# Designing a minibinder for a Bacillales ATPase

How does a small helical protein grip a surface that is mostly oily but also carries charges? The target, an ATPase from Bacillales (possibly a single domain of it), poses this problem. Its site combines a helical stretch rich in phenylalanine and methionine with neighbouring strands, loops and a few basic side chains.

Target sequence: MVDVFTEITINCPREQVSEYAANPDKAPEWYVNINSAEWQTPKPLQVGSKIAFKANFLGRQLAYVYEVTEFSPGHKLVMRTANGPFPMETTYTWDSGGSSRTTRMTLRNKGNPAGFSMIFSPFMSLMMKRANQKDLNKVKLIMETRL

Starting binder, 87 residues: ESPKKALKKALKKALEILKQNNSKKTIEEVANMLIFIAGMMDMDDDDDDDDDDITKFIKKQLKKLLGKKDIDSLIEVIEKIIAKLEQ

This is the structural model for those sequences.
């Protein structure tokens, strides 16, 4: 099983952070490997929304299609995909960081690799942790420098 | 060096699996997972320190698997990476 949890405190109000980070059109600004987001369902974002995130993968452009399975604006977003070697679920939460001017943002990536893929779970988890920490640091930088 | 140590352990287990089961399905699954691993390493671009050259070597070897490979080529790629990680 892969279950990677990361969190960060951002000196920016929760509603601003969540509005930015939950917007698929903003994903290329803070995910290093995402080039664009293509909506496969109409805006606005809601349960059942499908977004194809286009990424560079070994010099090739691939699309990862995520479906929103839970959405509580300002508080929680859950998406899942089956485009990798095993299904993955991504959960974002946004909470007070101890004041109305700070946000605790969390990111959880869960998957259950099967068969031989399980032998790589420790490596994949370590790499996802590093990547997710970098992604959350980028959100923090963006939100704290564009006030 | 925790991610490189985890990768070395996984690669040694992959060799054991391939030695016990060399079916076409198993070979494809191992190759596809290694290609996925190469993609993850390519996304984690860190241009500092001695490990950069080792990471470049690993990515180069794994990218050879984008063409279809037989069991001998797959084992060779895995063994070369393990040897590099043990330096």
């Amino acid at each position: 099983m892969v279950d990677v949890f990361t969190e960060i405190t951002i000196n920016c109000p929760r509603e601003q952070v969540s509005e930015y980070a939950a917007n698929p059109d903003k994903a290329p600004e803070w995910y290093v490997n995402i080039n664009s987001a293509e909506w496969q369902t109409p805006k606005p974002l809601q349960v059942g929304s499908k977004i194809a995130f286009k990424a560079n993968f070994l010099g090739r452009q691939l699309a990862y299609v995520y479906e929103v399975t839970e959405f509580s604006p300002g508080h929680k977003l859950v998406m899942r995909t089956a485009n990798g070697p095993f299904p993955m679920e991504t959960t974002y939460t946004w909470d007070s960081g101890g004041s109305s001017r700070t946000t605790r943002m969390t990111l959880r990536n869960k998957g259950n690799p099967a068969g031989f893929s399980m032998i790589f779970s420790p490596f994949m988890s370590l790499m996802m942790k590093r990547a997710n920490q970098k992604d959350l640091n980028k959100v923090k930088l963006i939100m704290e420098t564009r006030l | 060096e925790s991610p490189k140590k985890a990768l070395k352990k996984a690669l040694k287990k992959a060799l054991e699996i391939l030695k016990q089961n060399n079916s076409k399905k198993t070979i494809e699954e191992v190759a596809n997972m290694l290609i996925f691993i190469a993609g993850m390493m390519d996304m984690d671009d860190d241009d500092d320190d001695d490990d950069d050259d080792i990471t470049k070597f690993i990515k180069k070897q794994l990218k050879k698997l984008l063409g279809k490979k037989d069991i001998d080529s797959l084992i060779e790629v895995i063994e070369k990476i393990i040897a590099k990680l043990e330096q």

Every structure and change in binding described here comes from computation, not measurement. Each round applies several substitutions to the working design, the best binder so far, and is compared with it. Because the substitutions arrive together, any explanation of an outcome is an inference.

## Round 1

What happens with the binder substitutions A6R, L7A and L34Q?

Prediction: Predicted affinity is much lower, so the starting binder remains the working design. In helix 1, R6 only grazes target P122, where alanine meets both P122 and F123. The shortened A7 and, in helix 2, the polar Q34 both lose target F120, and the binder shifts. Stripping leucines from around that aromatic ring is a likely cost.

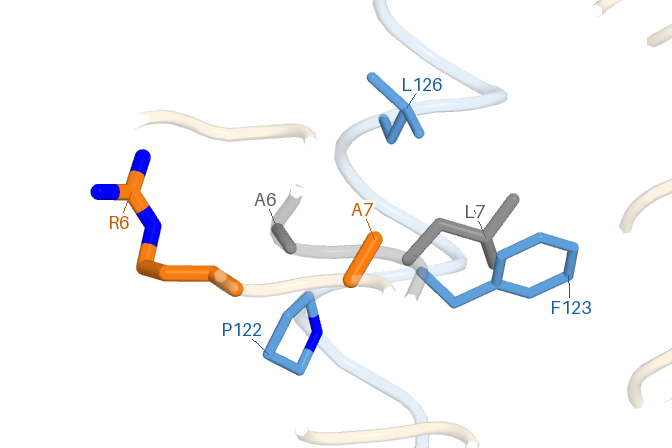
L7A and A6R near target P122, F123 and L126, with the old binder laid onto the new pose (old side chains gray, new orange, target blue). Here and below, any dashes link polar atoms that lie close in one sampled model; some don't hold up in repeat predictions, and the text doesn't count them.

## Round 2

How do F36Y, I37R and L66K fare?

Prediction: They give far lower predicted affinity and are dropped. Originally, binder F36 touches target F57, P85 and M124, binder I37 meets target F120 and F123, and L66 in helix 3 meets target L58. The variant cannot be placed reliably, so its contacts are unknown, though charges probably suit these oily surroundings poorly.

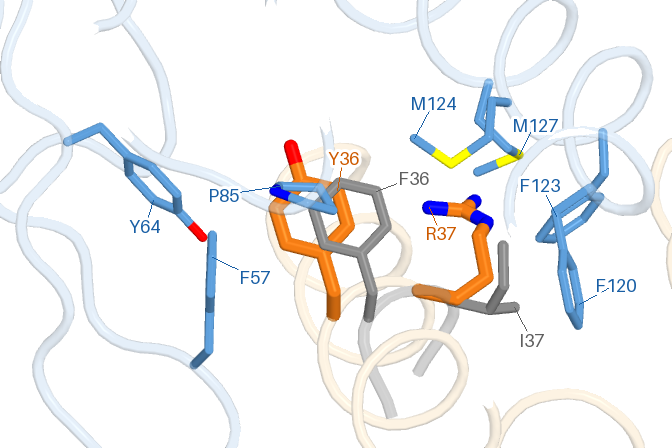
F36Y and I37R with target F57, P85, F120, F123 and M124.

## Round 3

What follows from P3L, L34F and G39A?

Prediction: Much lower predicted affinity leaves the working design as it is. Binder L3 additionally reaches target R130, F34 still meets target F120, and A39 makes only glancing contact. However, binder L7 loses target F120 and binder A38 loses target L58, suggesting that the added bulk disturbs neighbouring packing.

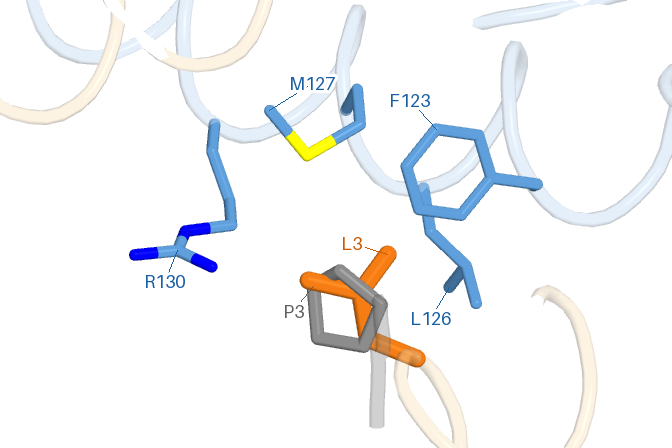
P3L beside target F123, L126, M127 and R130.

## Round 4

What do L11V, A38L and D44E do?

Prediction: Predicted affinity is about the same, and they are not kept. Binder V11 and L38 retain target F120 and L58, respectively. E44 stays against target M127 but lacks aspartate's salt bridges to target R130 and K134, while binder K63 and L66 leave target L58. The contacts do not explain why these losses are tolerated.

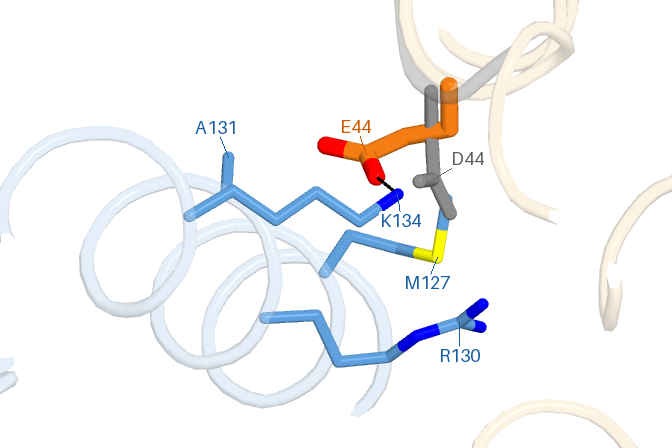
D44E with target M127, R130, A131 and K134.

## Round 5

Where do A6L, I17V and D42E lead?

Prediction: With predicted affinity essentially unchanged, the working design stands. Binder L6 adds target L126, position 17 trades target I119 for F116, and position 42 gives up a faint touch on target L58. These look like small exchanges at the margins of the interface.

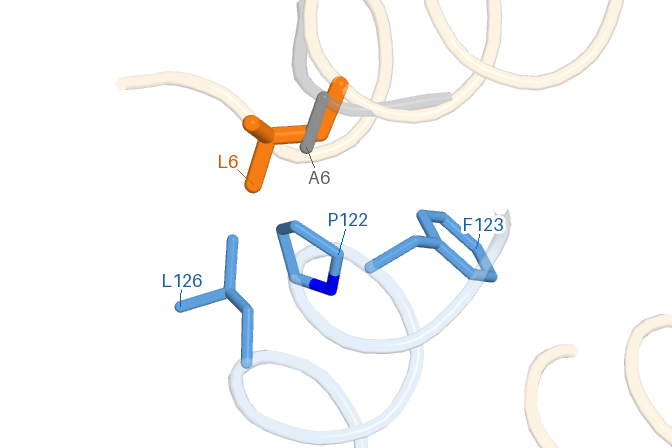
A6L beside target P122, F123 and L126.

## Round 6

How does the binder respond to T26N, V30L and F36D?

Prediction: Predicted affinity is higher, and this variant becomes the working design. Along helix 2, N26 gains target F116, and the longer L30 spans target F116 and F120. Binder A14 also gains target F120. D36 keeps target P85 but releases F57 and M124. Fuller packing around target F116 and F120 may outweigh the loss of the binder's ring.

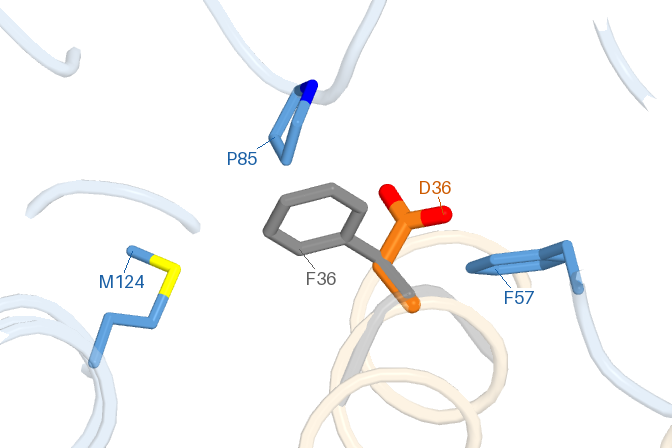
F36D with target F57, P85 and M124.

## Round 7

What is the effect of P3M, L18I and G39M?

Prediction: The variant has lower predicted affinity and is set aside. Binder M3 adds target M127 and R130, and M39 rests on target F57 and L62, where glycine offers little contact. I18 merely brushes target F116. Meanwhile, binder N26 loses target F116 and binder I35 loses target F57, so the new contacts may come at the expense of existing ones.

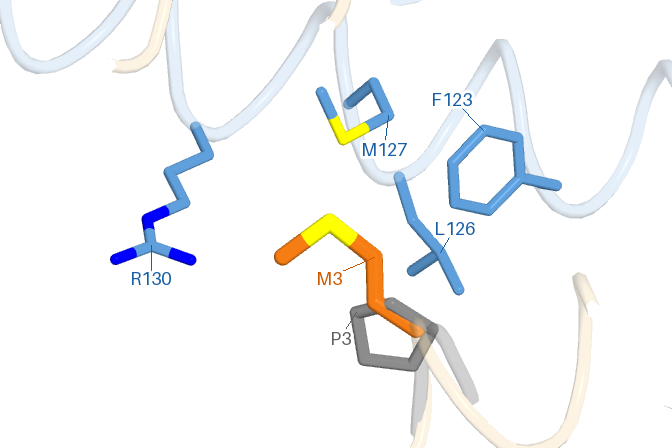
P3M beside target F123, L126, M127 and R130.

## Round 8

What comes of M33V, M43Q and L66Q?

Prediction: The variant has higher predicted affinity and becomes the working design. Binder V33 keeps target F116, S117 and F120 but yields P85 and M124, the latter now met by binder I37. Q43 stays on target N33 and adds a hydrogen bond to the backbone of target N56. Q66 retains target L58, which binder D42 also engages. The amide's hydrogen bond and a snugger helix 2 could both contribute.

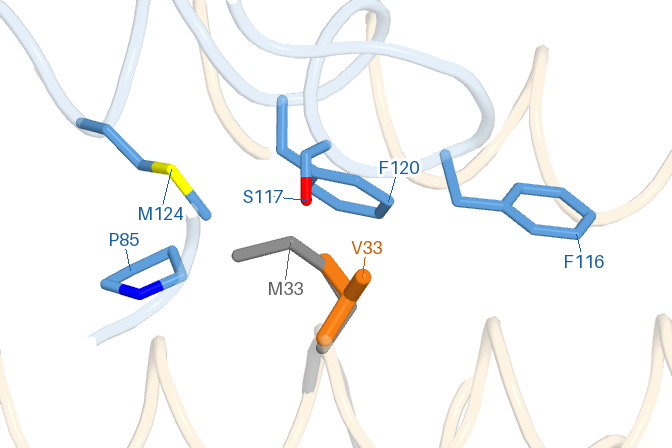
M33V among target P85, F116, S117, F120 and M124.

## Round 9

How do A6L, G39M and D42E compare?

Prediction: Predicted affinity is lower, and none carries forward. Binder L6 extends from target F123 to P122 and L126, and M39 reaches target F57, L62 and Y64. Position 42 moves from target L58 to F57, and binder A38 also loses that leucine. As in round 7, methionine at 39 may unsettle helix 2 against the target's strands.

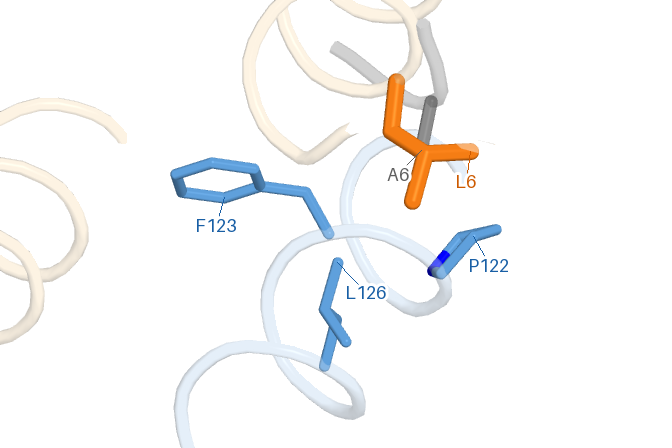
A6L with target P122, F123 and L126.

## Round 10

What happens with S2L, A6I and I37L?

Prediction: The result is lower predicted affinity, so the working design holds. Near the binder's tip, L2 gains target F123 and I6 adds target P122 and L126. L37 meets target F120, F123 and M124 just as isoleucine does, while binder D42 loses target L58. These contacts offer no clear explanation.

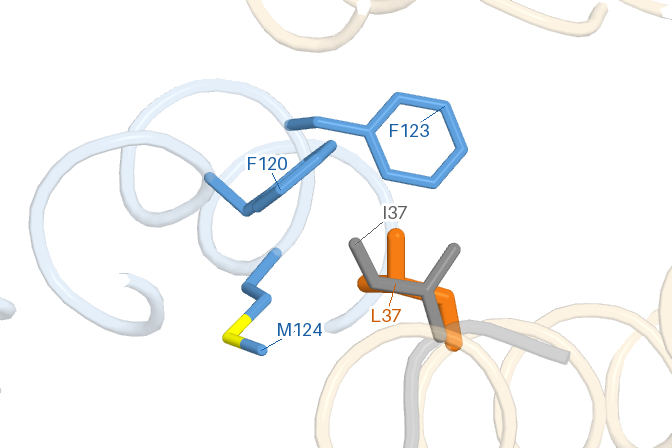
I37L against target F120, F123 and M124.

## Round 11

What do L34R, M40E and K63E bring?

Prediction: Predicted affinity is far lower, and they are discarded. In the working design, L34 lies on target F120, M40 on target M124 and M128, and K63 on target L58. No dependable arrangement emerges for the variant. Burying charges at 34 and 40 would plausibly be costly, since they must shed water without gaining polar partners.

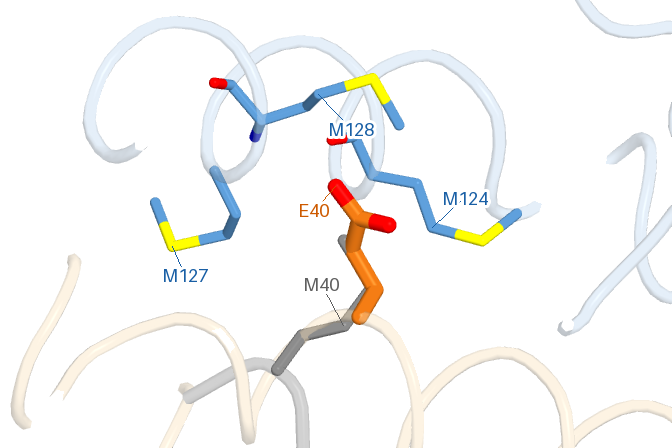
M40E near target M124, M127 and M128.

## Round 12

How do G39A, K63R and Q66H fare?

Prediction: They leave predicted affinity lower and are not adopted. Binder A39 settles on target F57 and R63 keeps target L58, but H66 only skims that leucine, and binder A38 and D42 lose it. Thinner coverage of target L58 may matter, although round 4 tolerates some loss there.

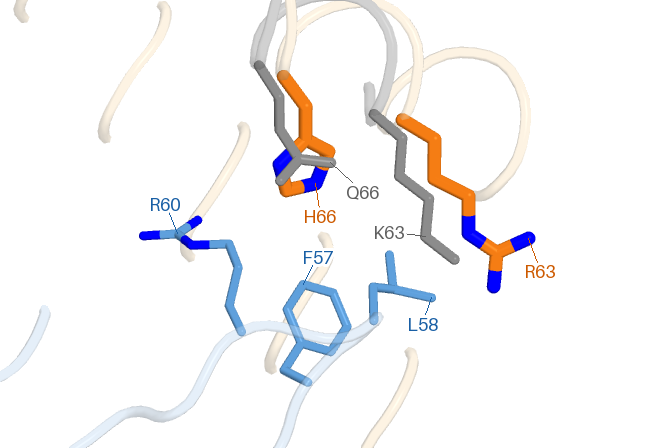
Q66H and K63R beside target F57, L58 and R60.

## Round 13

What follows from P3I, L30W and L34F?

Prediction: Predicted affinity is much lower, so the working design stays. Binder I3 adds target M127 and R130, and F34 retains target F120. W30, however, exchanges target F120 for I119, while binder A14 and I17 lose target F116 and binder M40 loses target M128. Large rings seem to crowd a region that leucines fit.

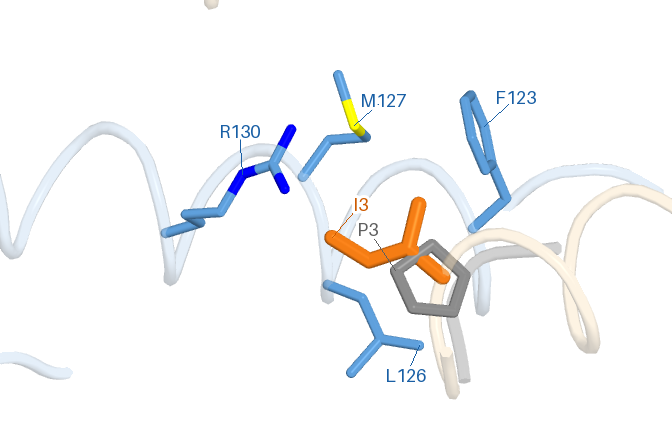
P3I with target F123, L126, M127 and R130.

## Round 14

Where do A10L, A14S and V33A lead?

Prediction: They lead to far lower predicted affinity and are dropped. Binder A33 keeps target F116 but no longer reaches S117 or F120. L10 loses target I119, as does binder K13, and S14 places a polar side chain against target F116 and F120. A gap at 33 and a poorer fit along helix 1 are both plausible costs.

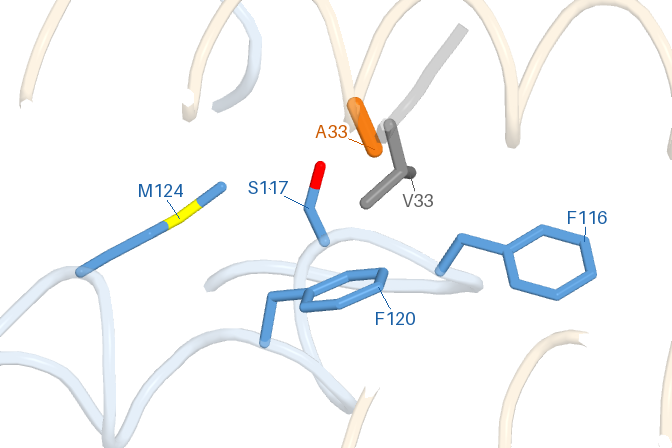
V33A among target F116, S117, F120 and M124.

## Round 15

What is the effect of L7R, D42G and D44N?

Prediction: Much lower predicted affinity rules this variant out. Binder R7 loses target F120, G42 loses target L58, and neutral N44 forfeits the salt bridges to target R130 and K134, though binder D51 now pairs with that arginine. Since round 4 loses those bridges with little effect, the charge at 7 or a helix-loosening glycine at 42 may matter more.

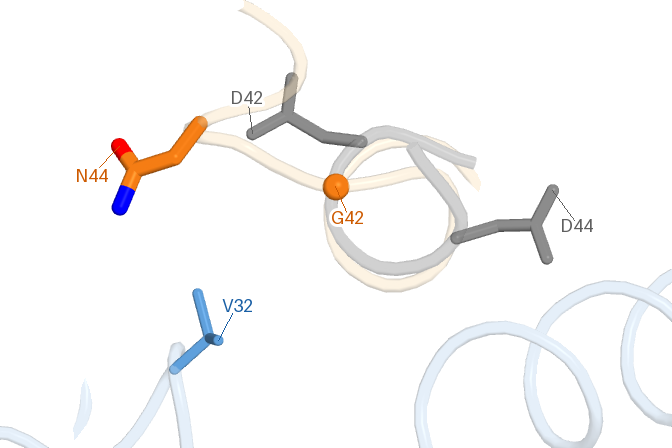
D44N and D42G near target V32, with the old binder laid onto the new pose.

## Round 16

How does the binder respond to M40Y, Q43I and D46Y?

Prediction: Its predicted affinity is lower, and the working design is retained. Binder Y40 keeps target M124 and M128, and Y46, in a loop, makes firmer contact with target V32. I43 touches target V32, N33 and A131, but its side chain cannot hydrogen-bond to the backbone of target N56, a possible source of the decline.

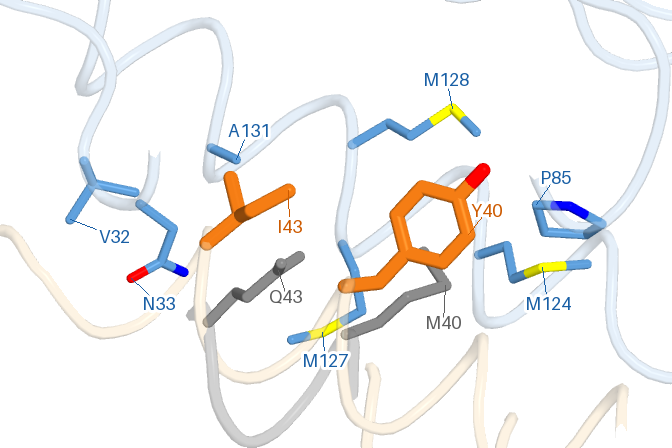
Q43I and M40Y with target V32, N33, M124, M128 and A131.

## Round 17

What comes of P3V, V33M and Q66E?

Prediction: Predicted affinity is far lower, and none is kept. Binder V3 adds target M127 and R130. M33 regains target P85 and M124 but loses F116, and it apparently displaces binder I37 from target M124. E66 leaves target L58 for a salt bridge with target R60, which seemingly cannot offset the other changes.

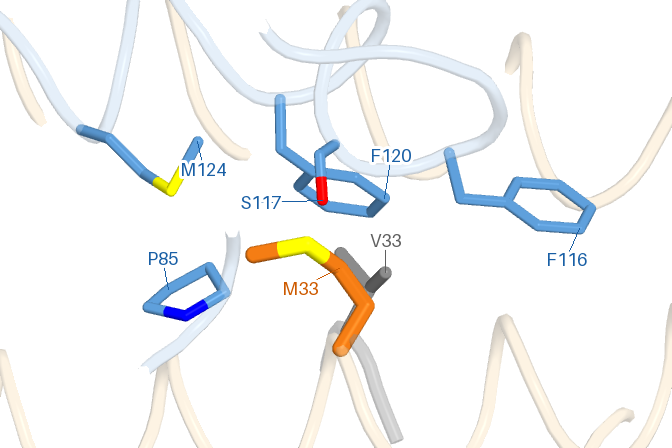
V33M among target P85, F116, S117, F120 and M124.

## Round 18

What do E1N, L30G and D46E do?

Prediction: They yield much lower predicted affinity and are set aside. Binder loop positions 1 and 46 hardly meet the target before or after. G30 loses target F120 and barely reaches F116, making the missing leucine the likeliest cause, since glycine both removes packing and tends to destabilize helices.

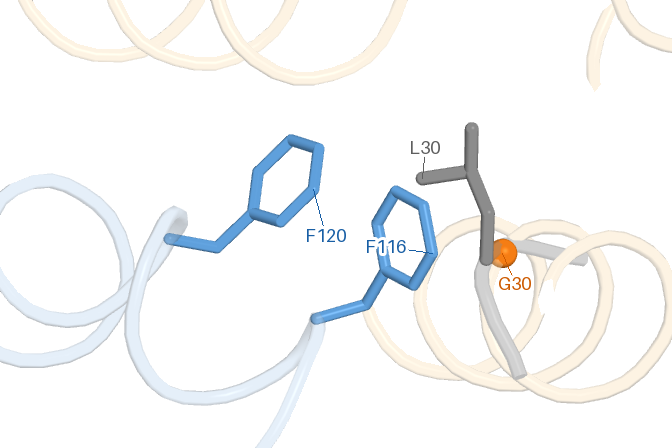
L30G beside target F116 and F120.

## Round 19

What happens with L30Y, Q43N and Q66G?

Prediction: Predicted affinity is far lower, so the working design stands. Binder Y30 keeps target F116 but loses F120, which binder L7 also leaves. The shorter N43 touches target N33 without bonding to the backbone of N56, and G66 releases target L58. Any of these losses could contribute.

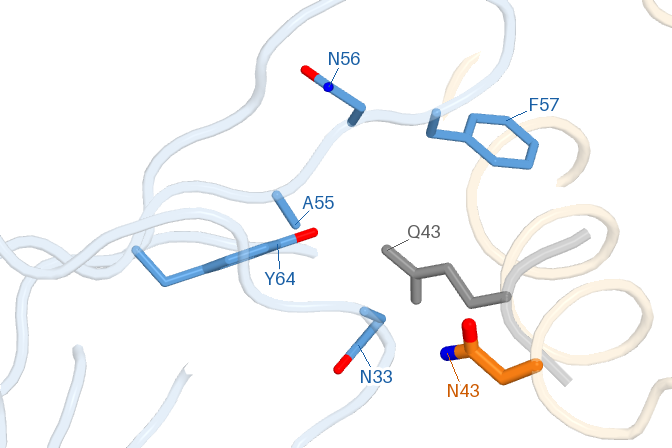
Q43N near target N33, N56 and F57.

## The resulting design

The best design overall comes from round 8 and carries T26N, V30L, M33V, F36D, M43Q and L66Q. Its predicted affinity is much higher than the starting binder's, and its interface is modelled with confidence.

Final sequence: ESPKKALKKALKKALEILKQNNSKKNIEELANVLIDIAGMMDQDDDDDDDDDDITKFIKKQLKKLQGKKDIDSLIEVIEKIIAKLEQ

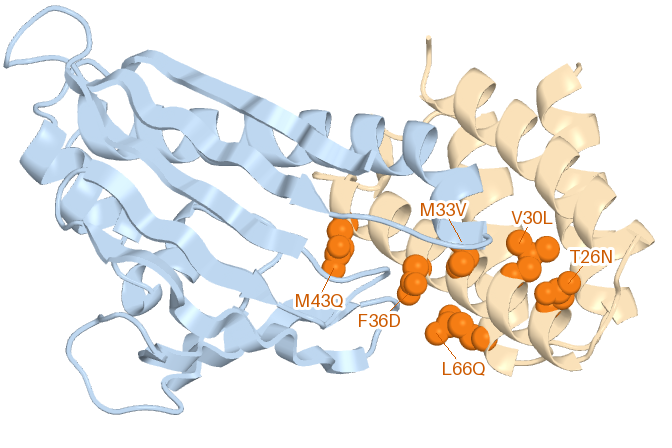
The whole final complex, with the target pale blue, the binder pale orange and side chains that differ from the start as orange spheres.

## What this target wants

The predictions favor a closely fitted aliphatic surface around target F116, F120 and F123. Binder L7, L11, L30, V33, L34 and I37 supply it, alongside small alanines at 10 and 14, while M40 covers target M124 and M128. Size appears to matter, as variants with glycine or aromatic rings at 30, or phenylalanine at 34, all have much lower predicted affinity.

Toward the edges, the favored design is more polar, with N26 on target F116, D36 on target P85, and Q43 long enough to hydrogen-bond to the backbone of target N56. Binder A38, D42, K63 and Q66 surround target L58. Binder D44 pairs with target R130 and K134, although those bridges may be dispensable.

The predictions argue against charges at binder positions 7, 34, 37 and 40, and against replacing P3 or G39, even when a larger side chain adds contacts. No substitution is tested alone, so these preferences are patterns across combinations.